Client: The target is acylphosphatase from Dothideomycetes.

Its sequence is: MSKRISFKVEGVVQGVNFRSWTEQKANGLNVTGWVKNAADGTVVGEAQGDQSALEKFVQHLNIGPQPAKVKKVDQKDIDTKDGESSFGQG

The starting minibinder is: SYEEKLKKVKEEIIDYLKVFIAAVIKILKLMIKNPEDKEYYRNFLINLIKDARDDIEDFLKELQ

Predicted starting complex, target first:
């Protein structure tokens, strides 16, 4: 059963390849959605997939790429989207 | 004012570049220590540069 979340990643997370790294992790887990840099210095997005894939995806967000320093990941359950087939950068 | 916008954009770009340079240095050190993973780190650097171009373009739009 598909689930969808919104997420917000706080820390030293811009300028460290977070968006491309997140896209790679999502593709490896068959998670669809999007990620972008927000004006407040955070990384934000939405992710959709099965429950276990999303749990692994959020575990990756809590770690980040090696240059990143993740302080906090907030997530919220949101309504699923039909017909989404990819994870992109926003 | 334009001068206030320029000061803000300058600070944003400088702060961004400090983080970016530290990230590049860290990845280059990892490439040296882990030559078996060199293709992974090469692709990491290419994506880091691509993202930096997009981010700096976004900062520069604030000067419009």

Consultant: All structures and outcomes here are computed predictions, not laboratory measurements.

Client: The first round changes binder Tyr41 to Leu and Leu48 to Thr. What happens?

Consultant: Tyr41 only grazes target Gln66, while Leu48 rests against target Val16 and Asn17, its backbone hydrogen bonding to Asn17. Predicted affinity falls sharply, and no reliable binding pose emerges. Losing leucine's nonpolar contact may be responsible, but the two mutations cannot be separated here.

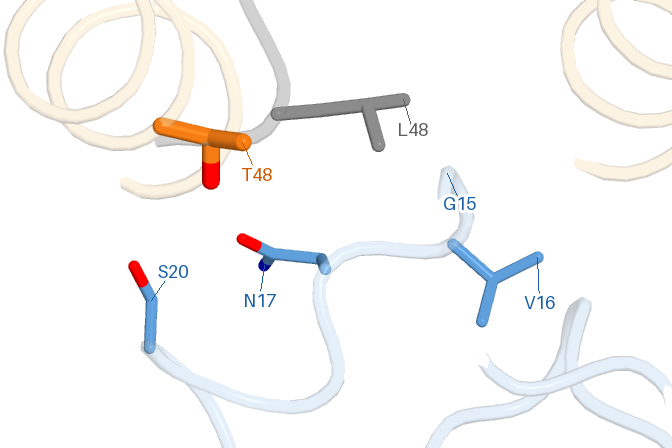
Leu48 to Thr, overlaid on the earlier pose, with the old side chain gray, the new one orange, and target Gly15, Val16, Asn17 and Ser20 blue. Only one of the repeated predictions is pictured each time, with dashes for its possible hydrogen bonds; some don't hold up in repeat predictions, and the text doesn't count them.

Client: What about Asn47 to Thr with Asp55 to Gly, again from the starting design?

Consultant: Both sit on the binder's second helix. Asn47 touches target Ser20, and Asp55 makes a salt bridge with target Arg19 and a hydrogen bond to target Asn37. The pair ranks far worse and cannot be placed with confidence. Glycine removes the charge and tends to loosen helices, though threonine could share the blame.

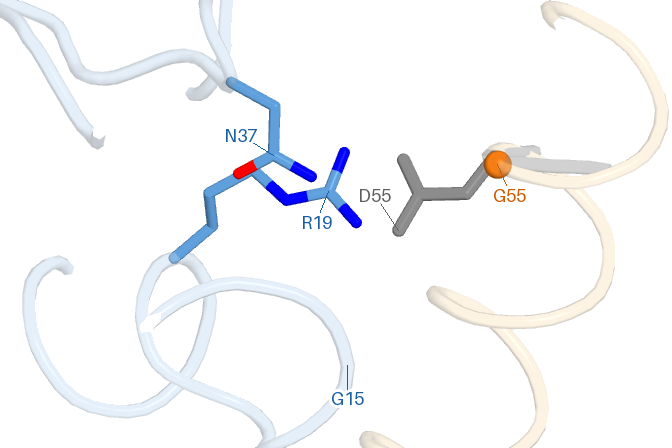
Asp55 to Gly, overlaid on the earlier pose near target Gly15, Arg19 and Asn37.

Client: And Leu48 to Asn alone?

Consultant: This replaces the leucine lying against target Val16 and Asn17. Computed binding goes down steeply, leaving no dependable pose. Asparagine is similar in size but polar, which suggests this spot needs a nonpolar side chain.

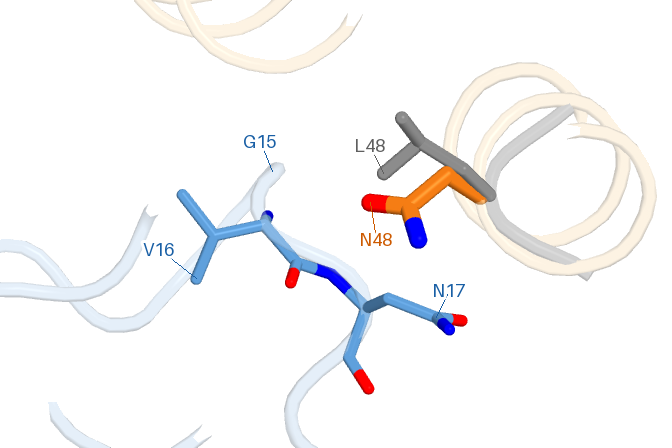
Leu48 to Asn, overlaid on the earlier pose beside target Gly15, Val16 and Asn17.

Client: How does Tyr40 to Asn with Leu48 to Phe fare?

Consultant: Tyr40 just brushes target Trp21, and Leu48 meets the target loop at Val16 and Asn17. This ranks far worse, with no convincing complex, so the starting design stays. A rigid ring may fit poorly against that loop, although the Tyr40 mutation could also matter.

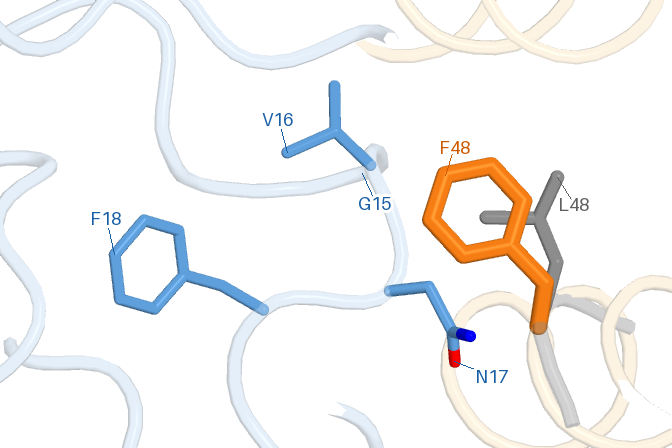
Leu48 to Phe, overlaid on the earlier pose along target Gly15 through Phe18.

Client: What does Asp51 to Glu do?

Consultant: Asp51, on the second helix, lies against target Arg19, forming a salt bridge and a backbone hydrogen bond with it, and also hydrogen bonds to target Ser20. Predicted affinity rises, making this the best design so far. Glu51 keeps the Arg19 interactions, touches target Asn17, and hydrogen bonds to the target backbone at Asn17, Arg19 and Ser20. Its extra carbon probably lets the carboxylate reach the start of a target helix, where exposed backbone amides welcome negative charge.

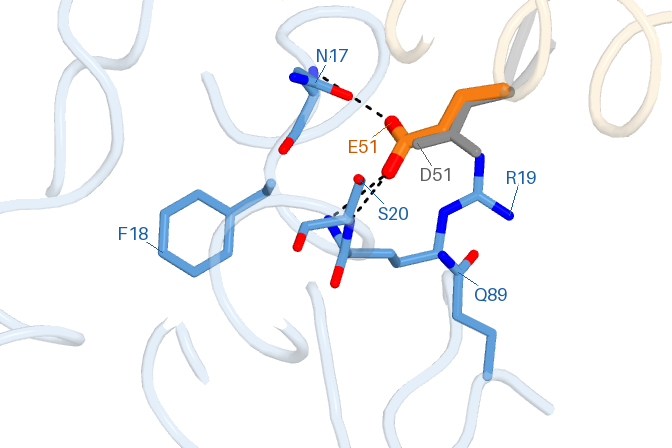
Asp51 to Glu among target Asn17, Phe18, Arg19, Ser20 and Gln89.

Client: With Glu51 carried forward, what about Val19 to Lys and Phe44 to Leu?

Consultant: Binder Val19, on the first helix, skims target Val12 and Gln14 through Val16. Phe44, on the second, nestles against target Asn17, Pro65 and Pro67. Predicted affinity falls a long way, and the pose becomes uncertain. Either the added charge or the missing ring could be the cause.

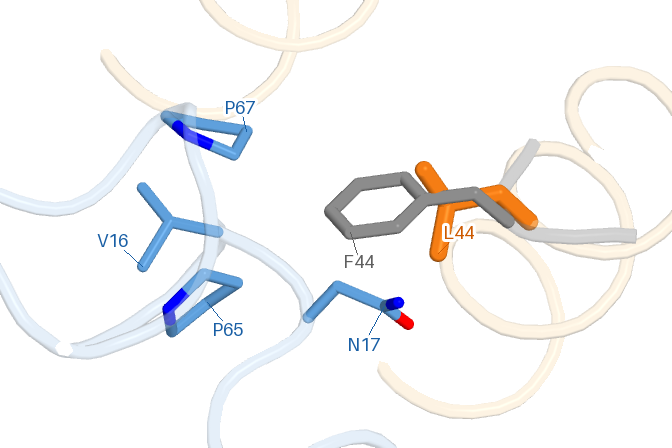
Phe44 to Leu beside target Val16, Asn17, Pro65 and Pro67.

Client: And Phe44 to Ala together with Asn47 to Ser?

Consultant: Phe44 spans target Asn17 and the two prolines, while Asn47 now only lightly meets target Asn17, Ser20 and Gln24. The variant ranks worse. Ala44 hardly reaches Asn17, although Ser47 hydrogen bonds to Asn17 and Ser20, and binder Glu51 gains a hydrogen bond to Ser20. Those bonds apparently cannot make up for the ring's packing.

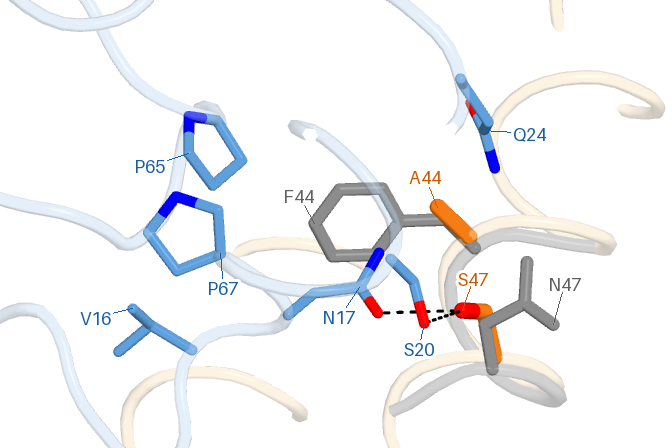
Phe44 to Ala and Asn47 to Ser, with target Asn17, Ser20, Gln24, Pro65 and Pro67.

Client: What happens with binder Tyr16 to Val?

Consultant: This tyrosine on the first helix lies over target Gly15. Computed binding goes down heavily, with no trustworthy pose. Glycine leaves its backbone open to a flat ring, and valine is probably too short to cover it.

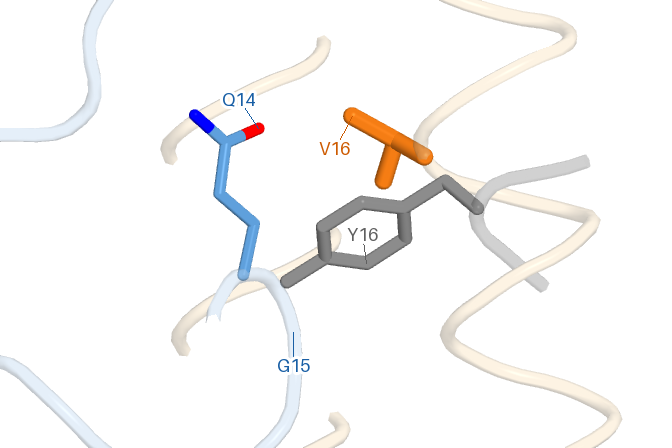
Tyr16 to Val next to target Gln14 and Gly15.

Client: How about Asp55 to Glu?

Consultant: Asp55 pairs with target Arg19 and hydrogen bonds to target Asn37. The mutation ranks far worse, and no clear binding arrangement is found. Since the charge is unchanged, the extra length likely spoils the fit to those partners.

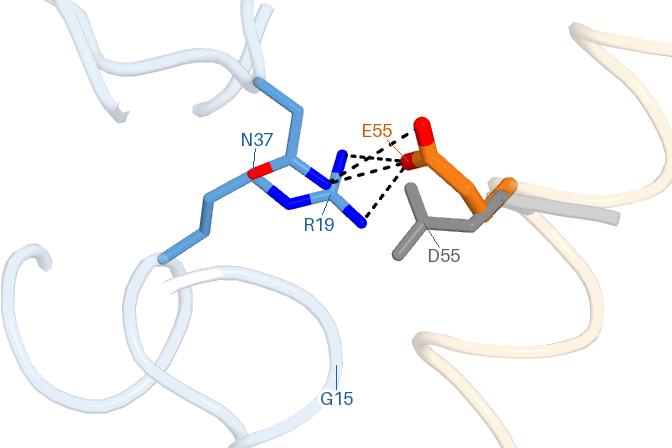
Asp55 to Glu near target Gly15, Arg19 and Asn37.

Client: What does Phe44 to Leu do by itself?

Consultant: It removes the ring contacting target Asn17, Pro65 and Pro67. Predicted affinity falls sharply without a settled pose, so this mutation is damaging even without Val19 to Lys. Aromatic faces stack well against proline, and branched leucine presumably cannot copy that fit.

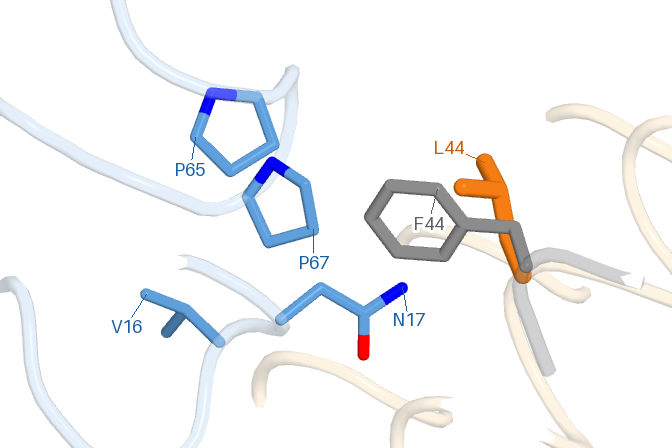
Phe44 to Leu facing target Val16, Asn17, Pro65 and Pro67.

Client: And Leu48 to Met?

Consultant: Leu48 sits against target Val16 and Asn17. Computed binding goes up, and Met48 joins Glu51 in the best design so far. Methionine rests on Asn17 and adds no partner, so the contacts alone don't explain the gain. Perhaps a flexible, unbranched, nonpolar chain follows the loop more comfortably.

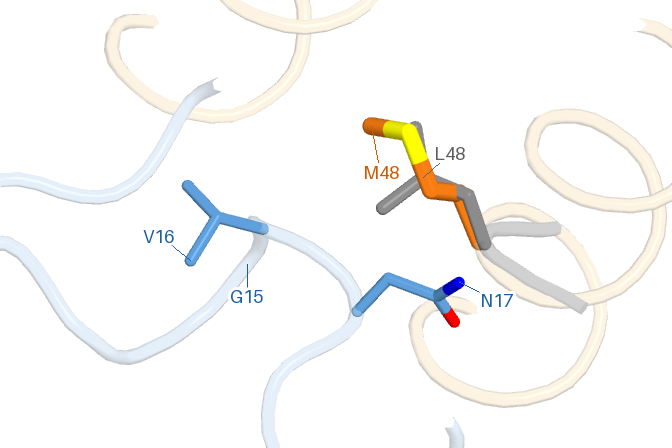
Leu48 to Met alongside target Gly15, Val16 and Asn17.

Client: From that design, what about Leu30 to His?

Consultant: Leu30, on the first helix, leans on target Gln66. This round ranks worse. Histidine still touches Gln66, so the reason is unclear, though leucine may better suit the nonpolar part of that side chain.

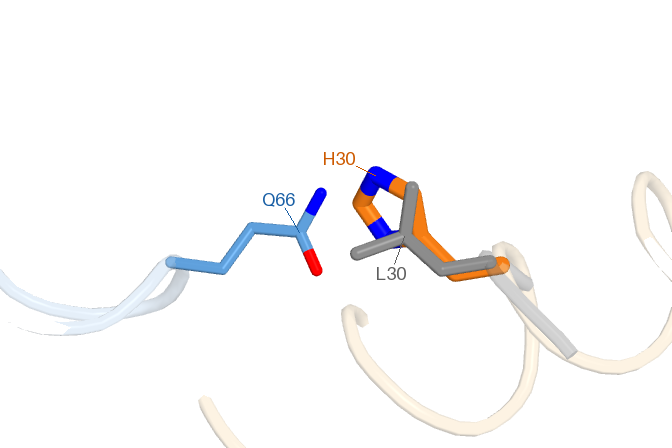
Leu30 to His beside target Gln66.

Client: How does Phe44 to Met do?

Consultant: Phe44 still covers target Asn17, Pro65 and Pro67. Predicted affinity falls. Met44 holds only Asn17, and elsewhere binder Val19 loses target Val12 while Glu51 gains a hydrogen bond to target Ser20. Lost proline packing is the likely cost, though it doesn't explain why leucine is more damaging here.

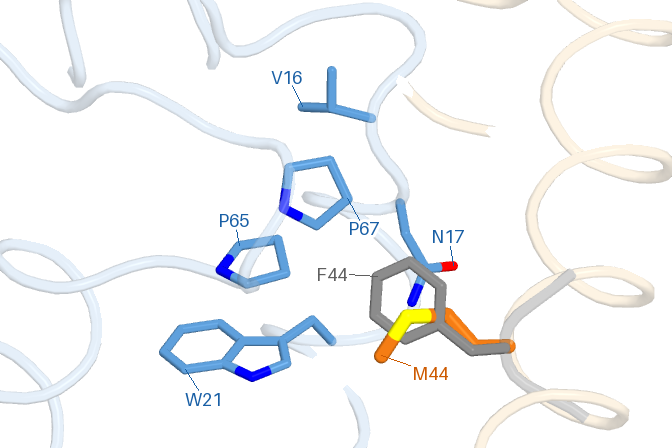
Phe44 to Met among target Val16, Asn17, Trp21, Pro65 and Pro67.

Client: What about Ala23 to Gly?

Consultant: Ala23, on the first helix, sets its methyl group against target Pro67. Computed binding goes down. Gly23 scarcely reaches the proline, although binder Met48 picks up target Val16. The methyl probably both fills a small space and steadies the helix.

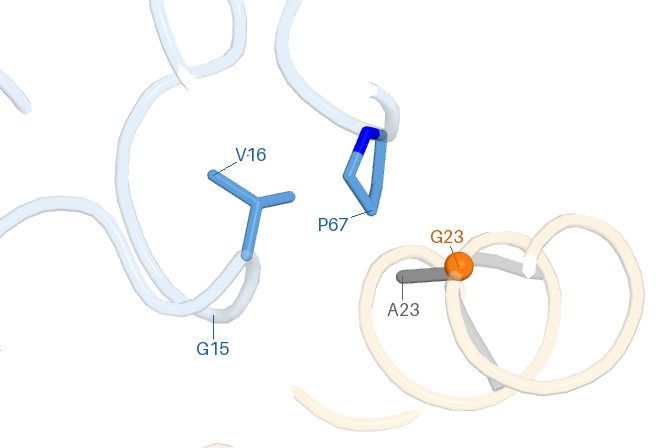
Ala23 to Gly near target Gly15, Val16 and Pro67.

Client: And binder Phe20 to Tyr?

Consultant: Phe20, also on the first helix, has only glancing contact with target Gly15. The design ranks worse. Tyrosine makes the same faint contact, so the interface offers no clear explanation. Its hydroxyl may simply lack a partner.

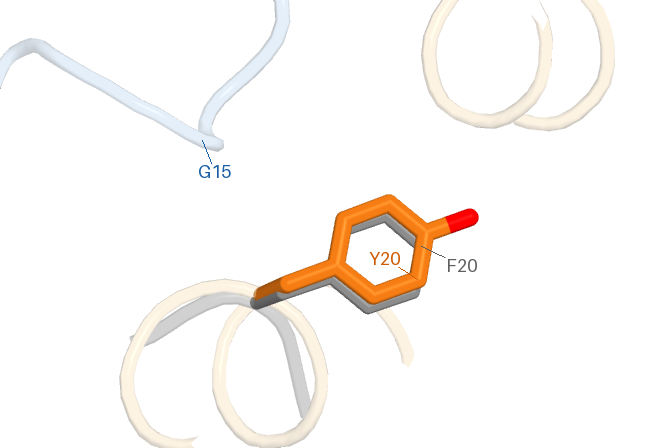
Phe20 to Tyr next to target Gly15.

Client: What comes of Asp55 to Gln?

Consultant: Asp55 bridges target Arg19 and Asn37. Predicted affinity falls steeply, and the binder has no assured placement. Glutamine is both longer and neutral. Taken with the glutamate result, this suggests the site wants a short acid.

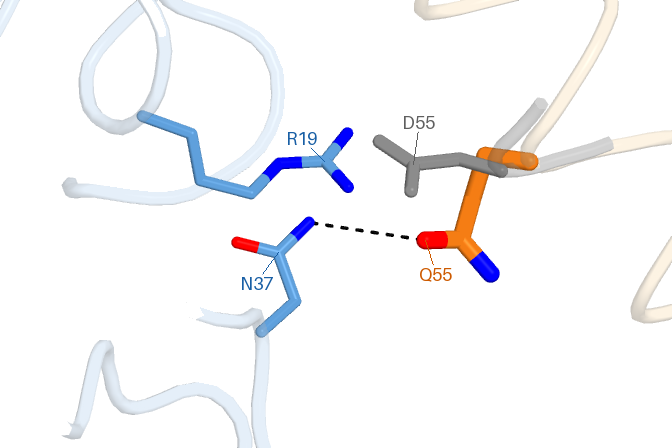
Asp55 to Gln with target Arg19 and Asn37.

Client: How about binder Tyr16 to Leu?

Consultant: This replaces the ring over target Gly15. It ranks far worse, with no reliable complex. Leucine is larger than valine yet also fails, so tyrosine's flat shape, reach or hydroxyl seems to matter beyond simple greasiness.

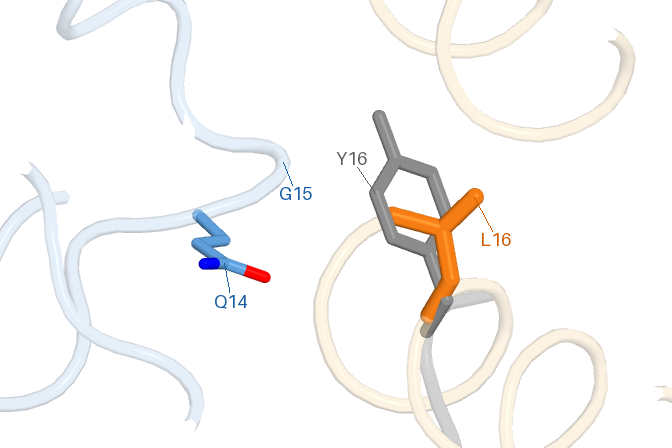
Tyr16 to Leu beside target Gln14 and Gly15.

Client: And binder Glu12 to Lys with Lys26 to Met?

Consultant: Both are on the first helix. Glu12 has no lasting contact with the target, while Lys26 lies along target Gln66 and hydrogen bonds to its backbone. Computed binding goes up, and both mutations are kept. Lys12 likewise finds no steady partner, and Met26 trades Gln66 for packing against target Pro67. That nonpolar contact may help, but so might the charge reversal, and neither is tested alone.

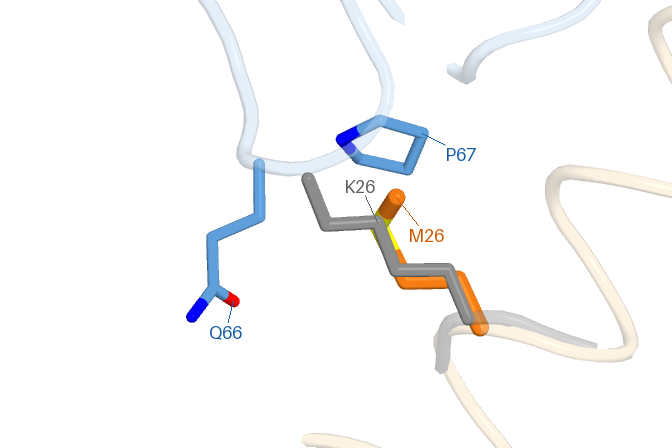
Lys26 to Met near target Gln66 and Pro67.

Client: Which design is best overall?

Consultant: The one carrying Glu12 to Lys, Lys26 to Met, Leu48 to Met and Asp51 to Glu. It ranks far better than the start, and its interface is confidently predicted.

Its sequence is: SYEEKLKKVKEKIIDYLKVFIAAVIMILKLMIKNPEDKEYYRNFLINMIKEARDDIEDFLKELQ

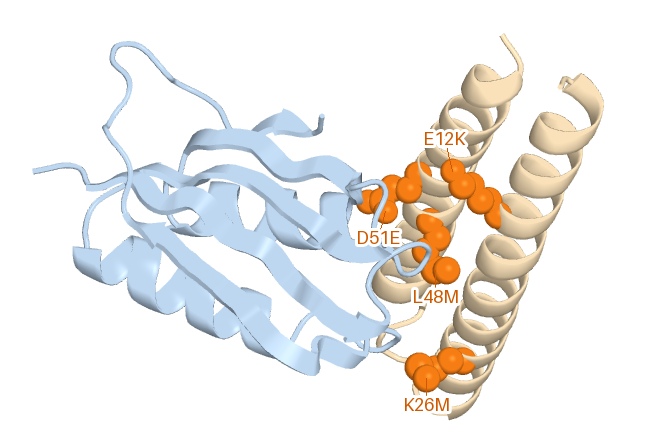
The whole final complex, with the target pale blue, the binder pale orange, and side chains that differ from the start as orange spheres.

Client: So what does this target want from a binder?

Consultant: The predictions favor two acids of different lengths around target Arg19. Binder Glu51 is long enough to reach the target backbone at Arg19 and Ser20, while the shorter Asp55 links Arg19 with target Asn37.

They also favor aromatic rings against the target's loops: binder Tyr16 over Gln14 and Gly15, and binder Phe44 across Asn17, Pro65 and Pro67. Flexible, nonpolar Met48 suits target Asn17. Binder Ala23, Met26 and Ile27 gather around target Pro67, with binder Leu30 on target Gln66 and binder Val19 on target Val12.

For predicted affinity, avoid swapping Tyr16 or Phe44 for aliphatic side chains, making binder position 48 polar, or lengthening or removing the acid at 55. Glycine at 23, histidine at 30 and tyrosine at 20 are also disfavored, though less severely.